# Antibody Fv variants against NADPH-dependent 7-cyano-7-deazaguanine reductase

The binder covered a patch of NADPH-dependent 7-cyano-7-deazaguanine reductase made up of a polar helix face, partly hydrophobic strands and the surrounding loops. All structures and binding outcomes here were predicted by computation, and none was measured in an assay.

Target sequence: MKNTKSPRQVTRLGYTSEQAASGTRDRLPAIDTWPNQYRGYEIRIEIPEFTAVCPKTGLPDFGTVIIEYMPERSCLELKSLKDYINSFRNLGVFNENAVNRILRDVVRAARPRWAVVTGRFTARGGMNSTVTSRHRRRTA

Starting Fv: VH: QVQLVQSGAEVKKPGSSVKVSCKASGYTFTRYPISWVRQAPGQGLEWIGGILPIPDIANYNAKFQGRVTITVDKSTTTAYMELSSLRSEDTAVYFCARVDNPRGSVLMDVWGQGTTVTVSS VL: DIQMTQSPSSLSASVGDRVTITCKASQSVSKYLAWYQQKPGKAPKFLIYAASTRYSGVPDRFSGSGSGTDFTLTISSLQPEDFATYFCQQELILPLTFGQGTKLEIK

The two are predicted to dock like this:
Amino acid sequence: MKNTKSPRQVTRLGYTSEQAASGTRDRLPAIDTWPNQYRGYEIRIEIPEFTAVCPKTGLPDFGTVIIEYMPERSCLELKSLKDYINSFRNLGVFNENAVNRILRDVVRAARPRWAVVTGRFTARGGMNSTVTSRHRRRTA
Amino acid sequence: QVQLVQSGAEVKKPGSSVKVSCKASGYTFTRYPISWVRQAPGQGLEWIGGILPIPDIANYNAKFQGRVTITVDKSTTTAYMELSSLRSEDTAVYFCARVDNPRGSVLMDVWGQGTTVTVSS
Amino acid sequence: DIQMTQSPSSLSASVGDRVTITCKASQSVSKYLAWYQQKPGKAPKFLIYAASTRYSGVPDRFSGSGSGTDFTLTISSLQPEDFATYFCQQELILPLTFGQGTKLEIK
């Protein structure tokens, strides 16, 4: 049986499975937490100069990332969160994946009652996008 | 200290290929793209292409598409640029540079020393 | 591709002089403009990004301005180490493109 070159899965615009999954599994700095002392309040953290690199074009995307959550036992520690966010600066990751990854990592670190991560991105070609990902702790 | 060290000078015949290495040290290699830029004698700078070490994605100037391959070896923190089907007009100094992207900018903030490639009959 | 055109091509000046180098893009690059310094036989050295933001360690006598298509690099009081060739580079779209350079020589 002759094994010809197996093309990687390619969209009409030339995307590969490797590009689509880029930045979703890479090791990033840990997000630390500290013990929450109060109940019934919400925290909003705005990151106005978020940057990551588009894995297709090799050019940076730029925007605002907003992390909102209701803490249960733990609050996000802001120095470690800043280091974690800055690790995206030169990481090849699509905006949709960046927002979802940030939500997953925040939820893993702080296990909040709920969290929402929103990214608002300004495209170099004039199209703006907003990506929102939500988590709510299940009752059980 | 952040440093990029390139391989030595090359003399090549037309039609052959050259592969230039760029060894990075003093920083987390996978956190910064690498660009390649050349400068012909007495000329300005010309961007060849660049690569993200993760996820190992290269982009090329269309002028060189089909003749250039840019790769990385994460285990040795080394980037490579291979240019094939060499012509006399490819005679130049070839630089690698580290890229940073603060606020969506594209900065080539640290450069290698350059590698002279001479293509002559 | 975006063409970058610098003027003048060369310039003679004395230590202590104020010098201005201009850069024009063939289409708007917003504030996505960088400046580099290059001495003979050396790699370029990064000076300015985002049209006006000095890179860490760059002396404050270097300043950049402009947006859109027209940009300037100003050196407010030349020092002996400033005699070099200066390049602008657009950072908006690929391929990244450079101006042809401005050679600054001692008078």

Numbering runs sequentially along each chain rather than by an antibody scheme. Binder residues are marked heavy or light, and unmarked residues belong to the target. The starting Fv served as the first lead.

## 1. Heavy S105H + light L94K

Heavy S105 in CDR-H3 grazed P60, and light L94 in CDR-L3 packed against L59. With both mutations, predicted binding improved greatly, and this variant became the current lead. The histidine only brushed P60 and R124, and the lysine K56, T57 and L59, while heavy P55 lost its packing on G92. These contacts did not explain the gain, and neither mutation could be credited alone.

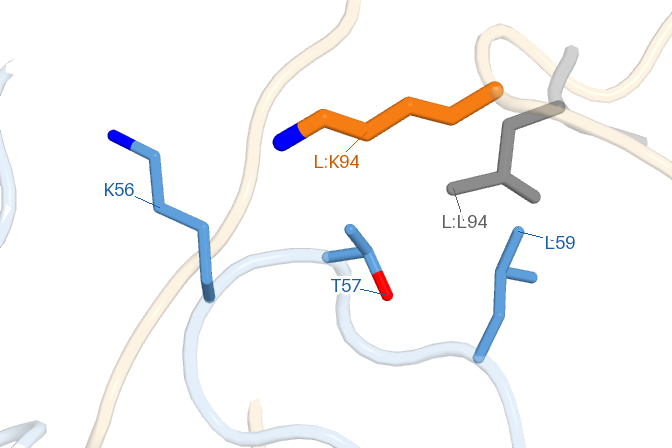
Light L94K, with the old side chain gray, the new one orange, and target K56, T57 and L59 blue. In every panel, a dashed line is a polar contact in that particular model; the text counts only contacts that most of the models share.

## 2. Heavy I57L

Heavy I57 in CDR-H2 rested against Q19. Once it became leucine, the modelled interaction was preserved, and the current lead was kept. Leucine also packed on Q19, and heavy I54 gained a backbone-to-backbone hydrogen bond with G92. The isomers appeared interchangeable here.

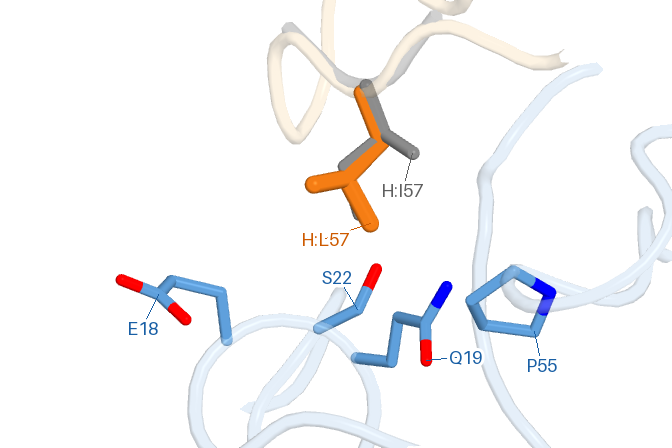
Heavy I57L with target E18, Q19, S22 and P55.

## 3. Light L92Y

Light L92 in CDR-L3 hydrogen-bonded to R124 through its backbone. No effect on affinity was predicted for tyrosine, and it was not adopted. It kept that bond, packed against R124 and bonded to the G125 backbone, additions that apparently counted for little.

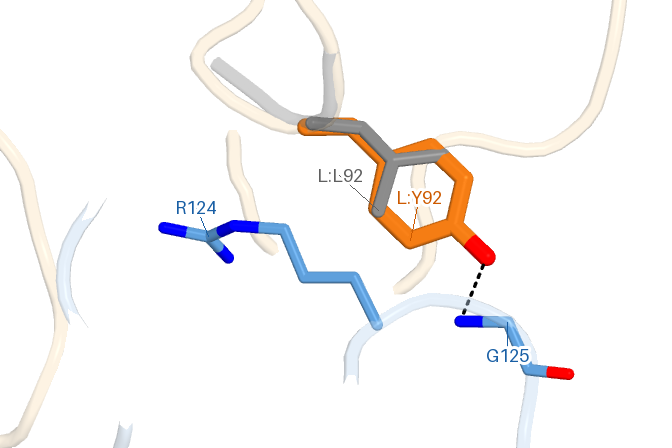
Light L92Y with target R124 and G125.

## 4. Heavy P55Q

Heavy P55 in CDR-H2 lay against S22. Following the change to glutamine, the Fv was predicted to bind more tightly and became the current lead. Glutamine hydrogen-bonded to S22 and the G92 backbone and packed against D26, L91 and G92. Its long, polar side chain probably bridged these loops well enough to outweigh the loss of heavy I57 packing on Q19 and of bonds from heavy D100 and the heavy N101 backbone to N90.

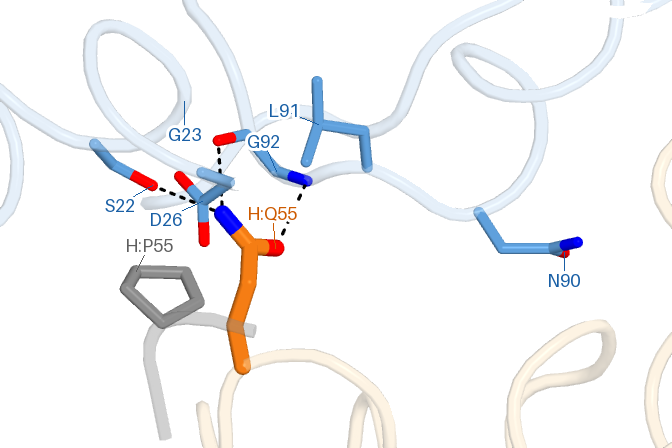
Heavy P55Q with target S22, D26, L91 and G92.

## 5. Heavy R31H + heavy G104R

Heavy R31 in CDR-H1 and heavy G104 in CDR-H3 made backbone hydrogen bonds to N90 and R124, respectively. The predicted effect on affinity was strongly detrimental, and the pair was dropped. Both bonds survived, and the new arginine packed against P60, D61 and F62 and bonded to the T122 backbone. The contacts did not explain the loss, though replacing a flexible glycine may have strained the loop.

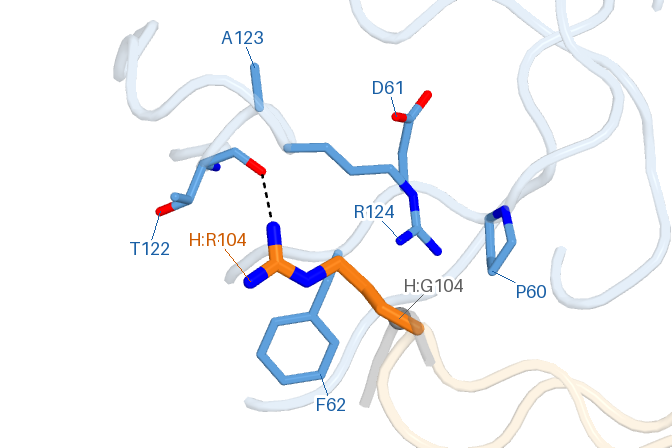
Heavy G104R with target P60, D61, F62, T122 and R124.

## 6. Heavy P53T

Heavy P53 in CDR-H2 had no consistent contact with the target. With threonine there, predicted binding improved, and the variant became the current lead. Threonine hydrogen-bonded to N90. Heavy P33 gained packing on N90 and heavy I54 on N90 and L91, while heavy R31 lost its backbone bond to N90. A small polar side chain likely helped these loops settle around the helix.

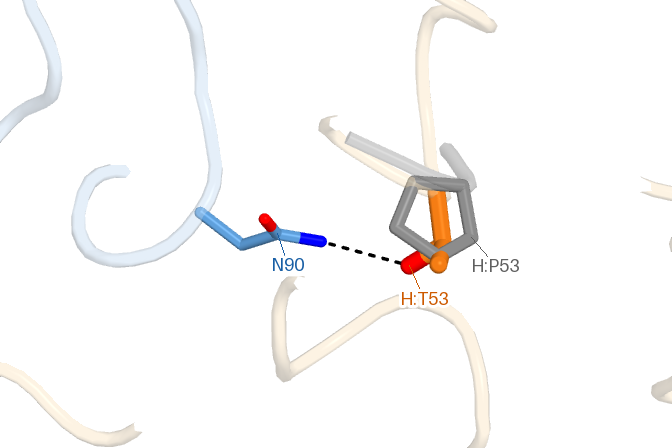
Heavy P53T with target N90.

## 7. Heavy R31D + heavy N101E

In the current lead, heavy R31 formed a salt bridge with D83 and leaned on S87, while heavy N101 in CDR-H3 packed against P60. Once both were made acidic, the modelled interaction was undermined, and the variant was set aside. Aspartate only skimmed the helix, whereas glutamate packed against T51, P60 and R89. Reversing the charge near D83 was a plausible cause, but it was not tested alone.

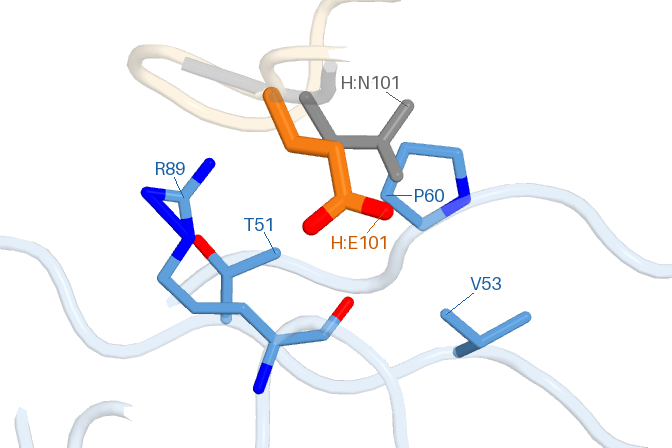
Heavy N101E with target T51, V53, P60 and R89.

## 8. Heavy T30I + heavy R31F

Heavy T30 in CDR-H1 bonded to N90 through its backbone, beside the salt bridge from heavy R31 to D83. The computed effect on affinity was detrimental, so the current lead stood. Isoleucine kept the backbone bond, and phenylalanine packed against P29 and S87. Hydrophobic contact seemed a poor substitute for the charge pair, although either mutation could have contributed.

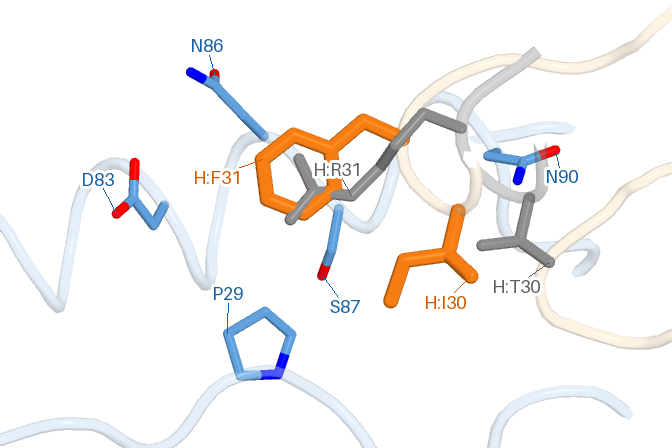
Heavy T30I + heavy R31F with target P29, D83, S87 and N90.

## 9. Heavy R103K

Heavy R103 in CDR-H3 packed against E49 and F62 and formed a salt bridge with E49. Following the swap to lysine, the Fv was expected to bind about as tightly as the current lead, which was retained. Lysine reproduced these contacts, suggesting that the guanidinium group was dispensable.

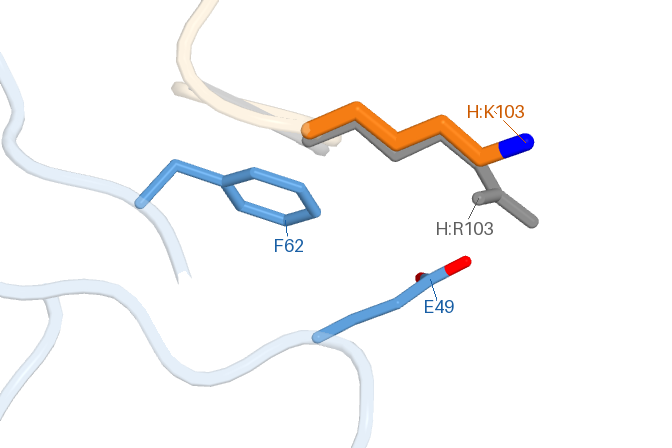
Heavy R103K with target E49 and F62.

## 10. Light E91R

Light E91 in CDR-L3 held R124 by a backbone hydrogen bond. With arginine in its place, predicted binding weakened, and the mutation was dropped. The bond persisted, and heavy N59 lost its packing on T57 while the heavy chain gained bonds to D26 and T51. Turning a negative charge positive near R124 probably introduced repulsion.

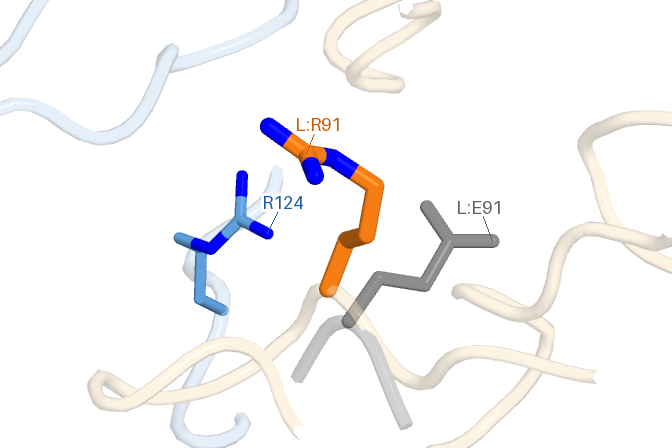
Light E91R with target R124.

## 11. Heavy Q55P

Heavy Q55 bonded to S22 and the G92 backbone and packed against L91 and G92. Once proline was restored, the computed interaction was weakened, so glutamine stayed. Proline lay against S22 and G92 but could not donate hydrogen bonds. Its neighbours also rearranged, with heavy T30 and heavy T53 losing their bonds to N90, consistent with glutamine helping to position the loop.

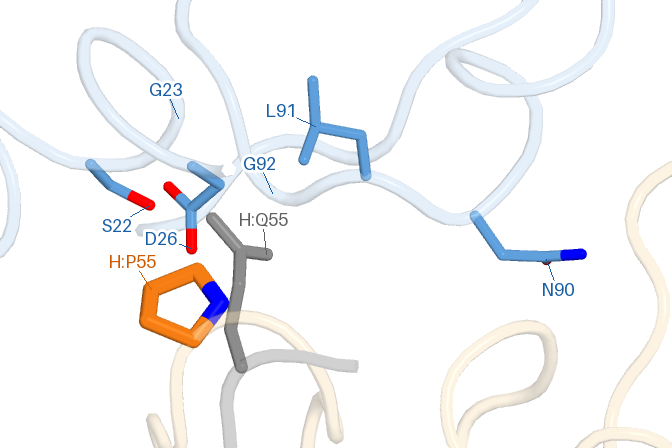
Heavy Q55P with target S22, N90, L91 and G92.

## 12. Heavy N59D + heavy N101W

Heavy N59 in CDR-H2 rested on T57, and heavy N101 on P60. No effect on affinity was expected, and the pair was not carried forward. Aspartate grazed T57 and G58. Tryptophan spread over T51, V53, P60 and R89 and hydrogen-bonded with R89, but heavy Q55, heavy V106 and light L92 each lost some packing. Gains and losses may have cancelled.

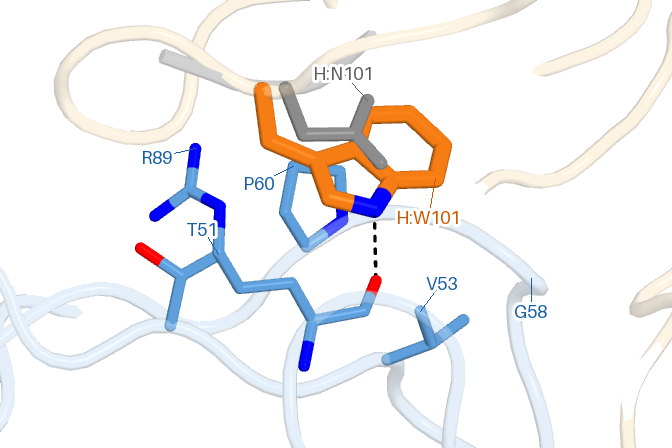
Heavy N101W with target T51, V53, P60 and R89.

## 13. Light L92N

Light L92 packed against R124 in the current lead and bonded to it through the backbone. With asparagine, predicted binding held steady, and the lead was unchanged. Asparagine made only glancing contact with L59 and R124, while heavy T53 and heavy Q55 gained bonds to N90 and D26, respectively. As with tyrosine, the side chain here seemed to matter little.

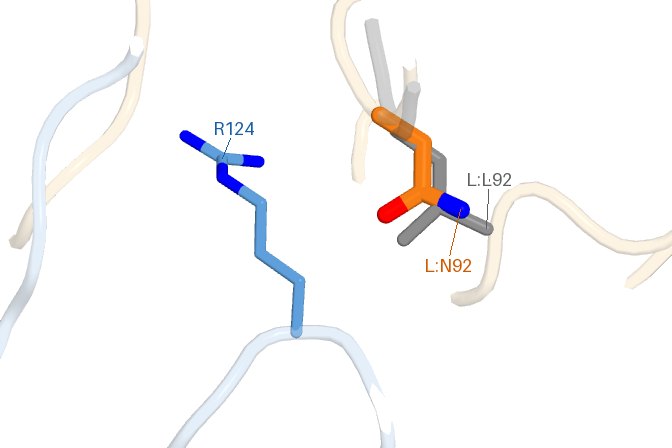
Light L92N with target R124.

## 14. Heavy G104Y + light K94H

Heavy G104 made its backbone bond to R124, and light K94 brushed K56, T57 and L59. Once both mutations were made, the modelled interaction was undermined, and neither was kept. Tyrosine retained the bond and packed against F62, while histidine bonded to the T57 backbone and lay on G58 and L59. Heavy N59 and light L92 lost packing. Bulk at heavy 104 was again a suspect, though not isolated.

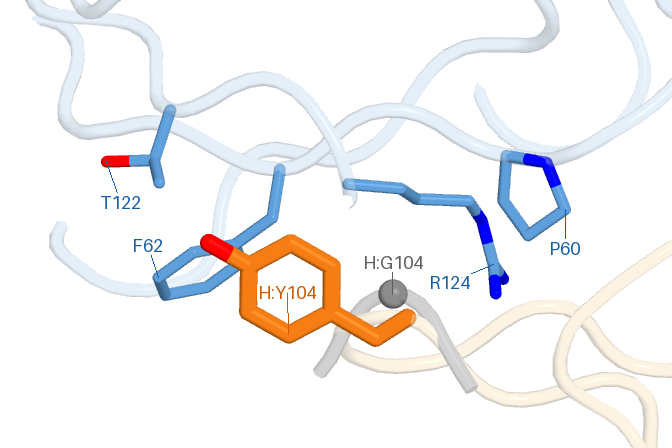
Heavy G104Y with target P60, F62, T122 and R124.

## 15. Heavy Q55S

Heavy Q55 spanned S22, L91 and G92. The predicted effect of serine on affinity was detrimental, and the current lead stood. Serine kept the bond to the G92 backbone but lost the S22 bond and the packing. Polarity without reach was apparently not enough.

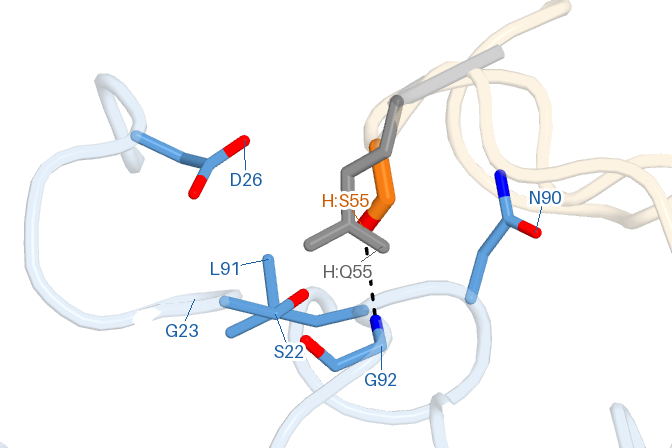
Heavy Q55S with target S22, L91 and G92.

## 16. Heavy R103S

Heavy R103 paired with the charge of E49 and lay against E49 and F62. Following the change to serine, the Fv was predicted to bind about as tightly as before, and arginine was retained. Serine hydrogen-bonded to E49 and still touched F62, and the heavy G104 backbone gained a bond to T51. These bonds may have stood in for the salt bridge.

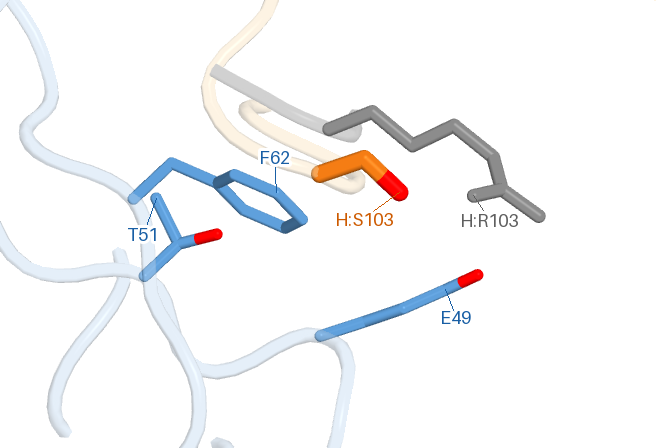
Heavy R103S with target E49, T51 and F62.

## 17. Heavy I54H

Heavy I54 in CDR-H2 packed against N90 and L91. With histidine, computed binding held steady, and the current lead was kept. Histidine exchanged that packing for a hydrogen bond to the R27 backbone, apparently an even trade.

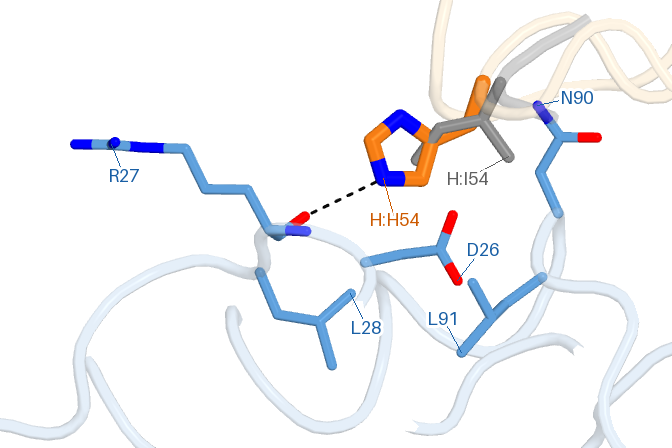
Heavy I54H with target R27, N90 and L91.

## The final design

The best design was variant 6, carrying heavy P53T + heavy P55Q + heavy S105H + light L94K. Its predicted binding was far better than that of the starting Fv, with moderate confidence in the modelled interface.

Final Fv: VH: QVQLVQSGAEVKKPGSSVKVSCKASGYTFTRYPISWVRQAPGQGLEWIGGILTIQDIANYNAKFQGRVTITVDKSTTTAYMELSSLRSEDTAVYFCARVDNPRGHVLMDVWGQGTTVTVSS VL: DIQMTQSPSSLSASVGDRVTITCKASQSVSKYLAWYQQKPGKAPKFLIYAASTRYSGVPDRFSGSGSGTDFTLTISSLQPEDFATYFCQQELIKPLTFGQGTKLEIK

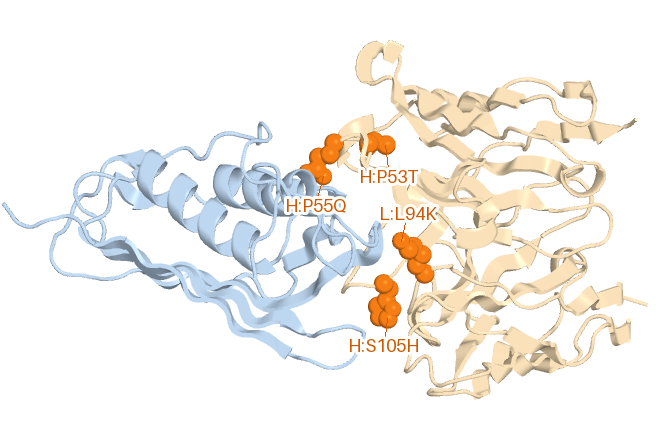
The final complex, with the target pale blue, the binder pale orange, and side chains that differ from the start as orange spheres.

## What the predictions favored

The clearest preferences lay in CDR-H2. The predictions favored threonine over proline at heavy 53, where it bonded to N90, and a long polar side chain at heavy 55, where glutamine reached both S22 and G92. They also favored heavy H105 with light K94 as a pair, for reasons the contacts left open.

Charge appeared to matter at light 91, where glutamate suited the neighbourhood of R124 better than arginine. Heavy R31, facing D83, and heavy G104, bonded to R124, looked worth keeping, although both were only replaced alongside other mutations. Heavy 54, 57 and 103 and light 92 tolerated the substitutions tried, with heavy 103 always keeping a polar contact to E49.

The predictions argued against proline or serine at heavy 55, arginine at light 91 and, less certainly, losing arginine at heavy 31 or adding bulk at heavy 104. Extra contacts alone did not reliably improve predicted binding.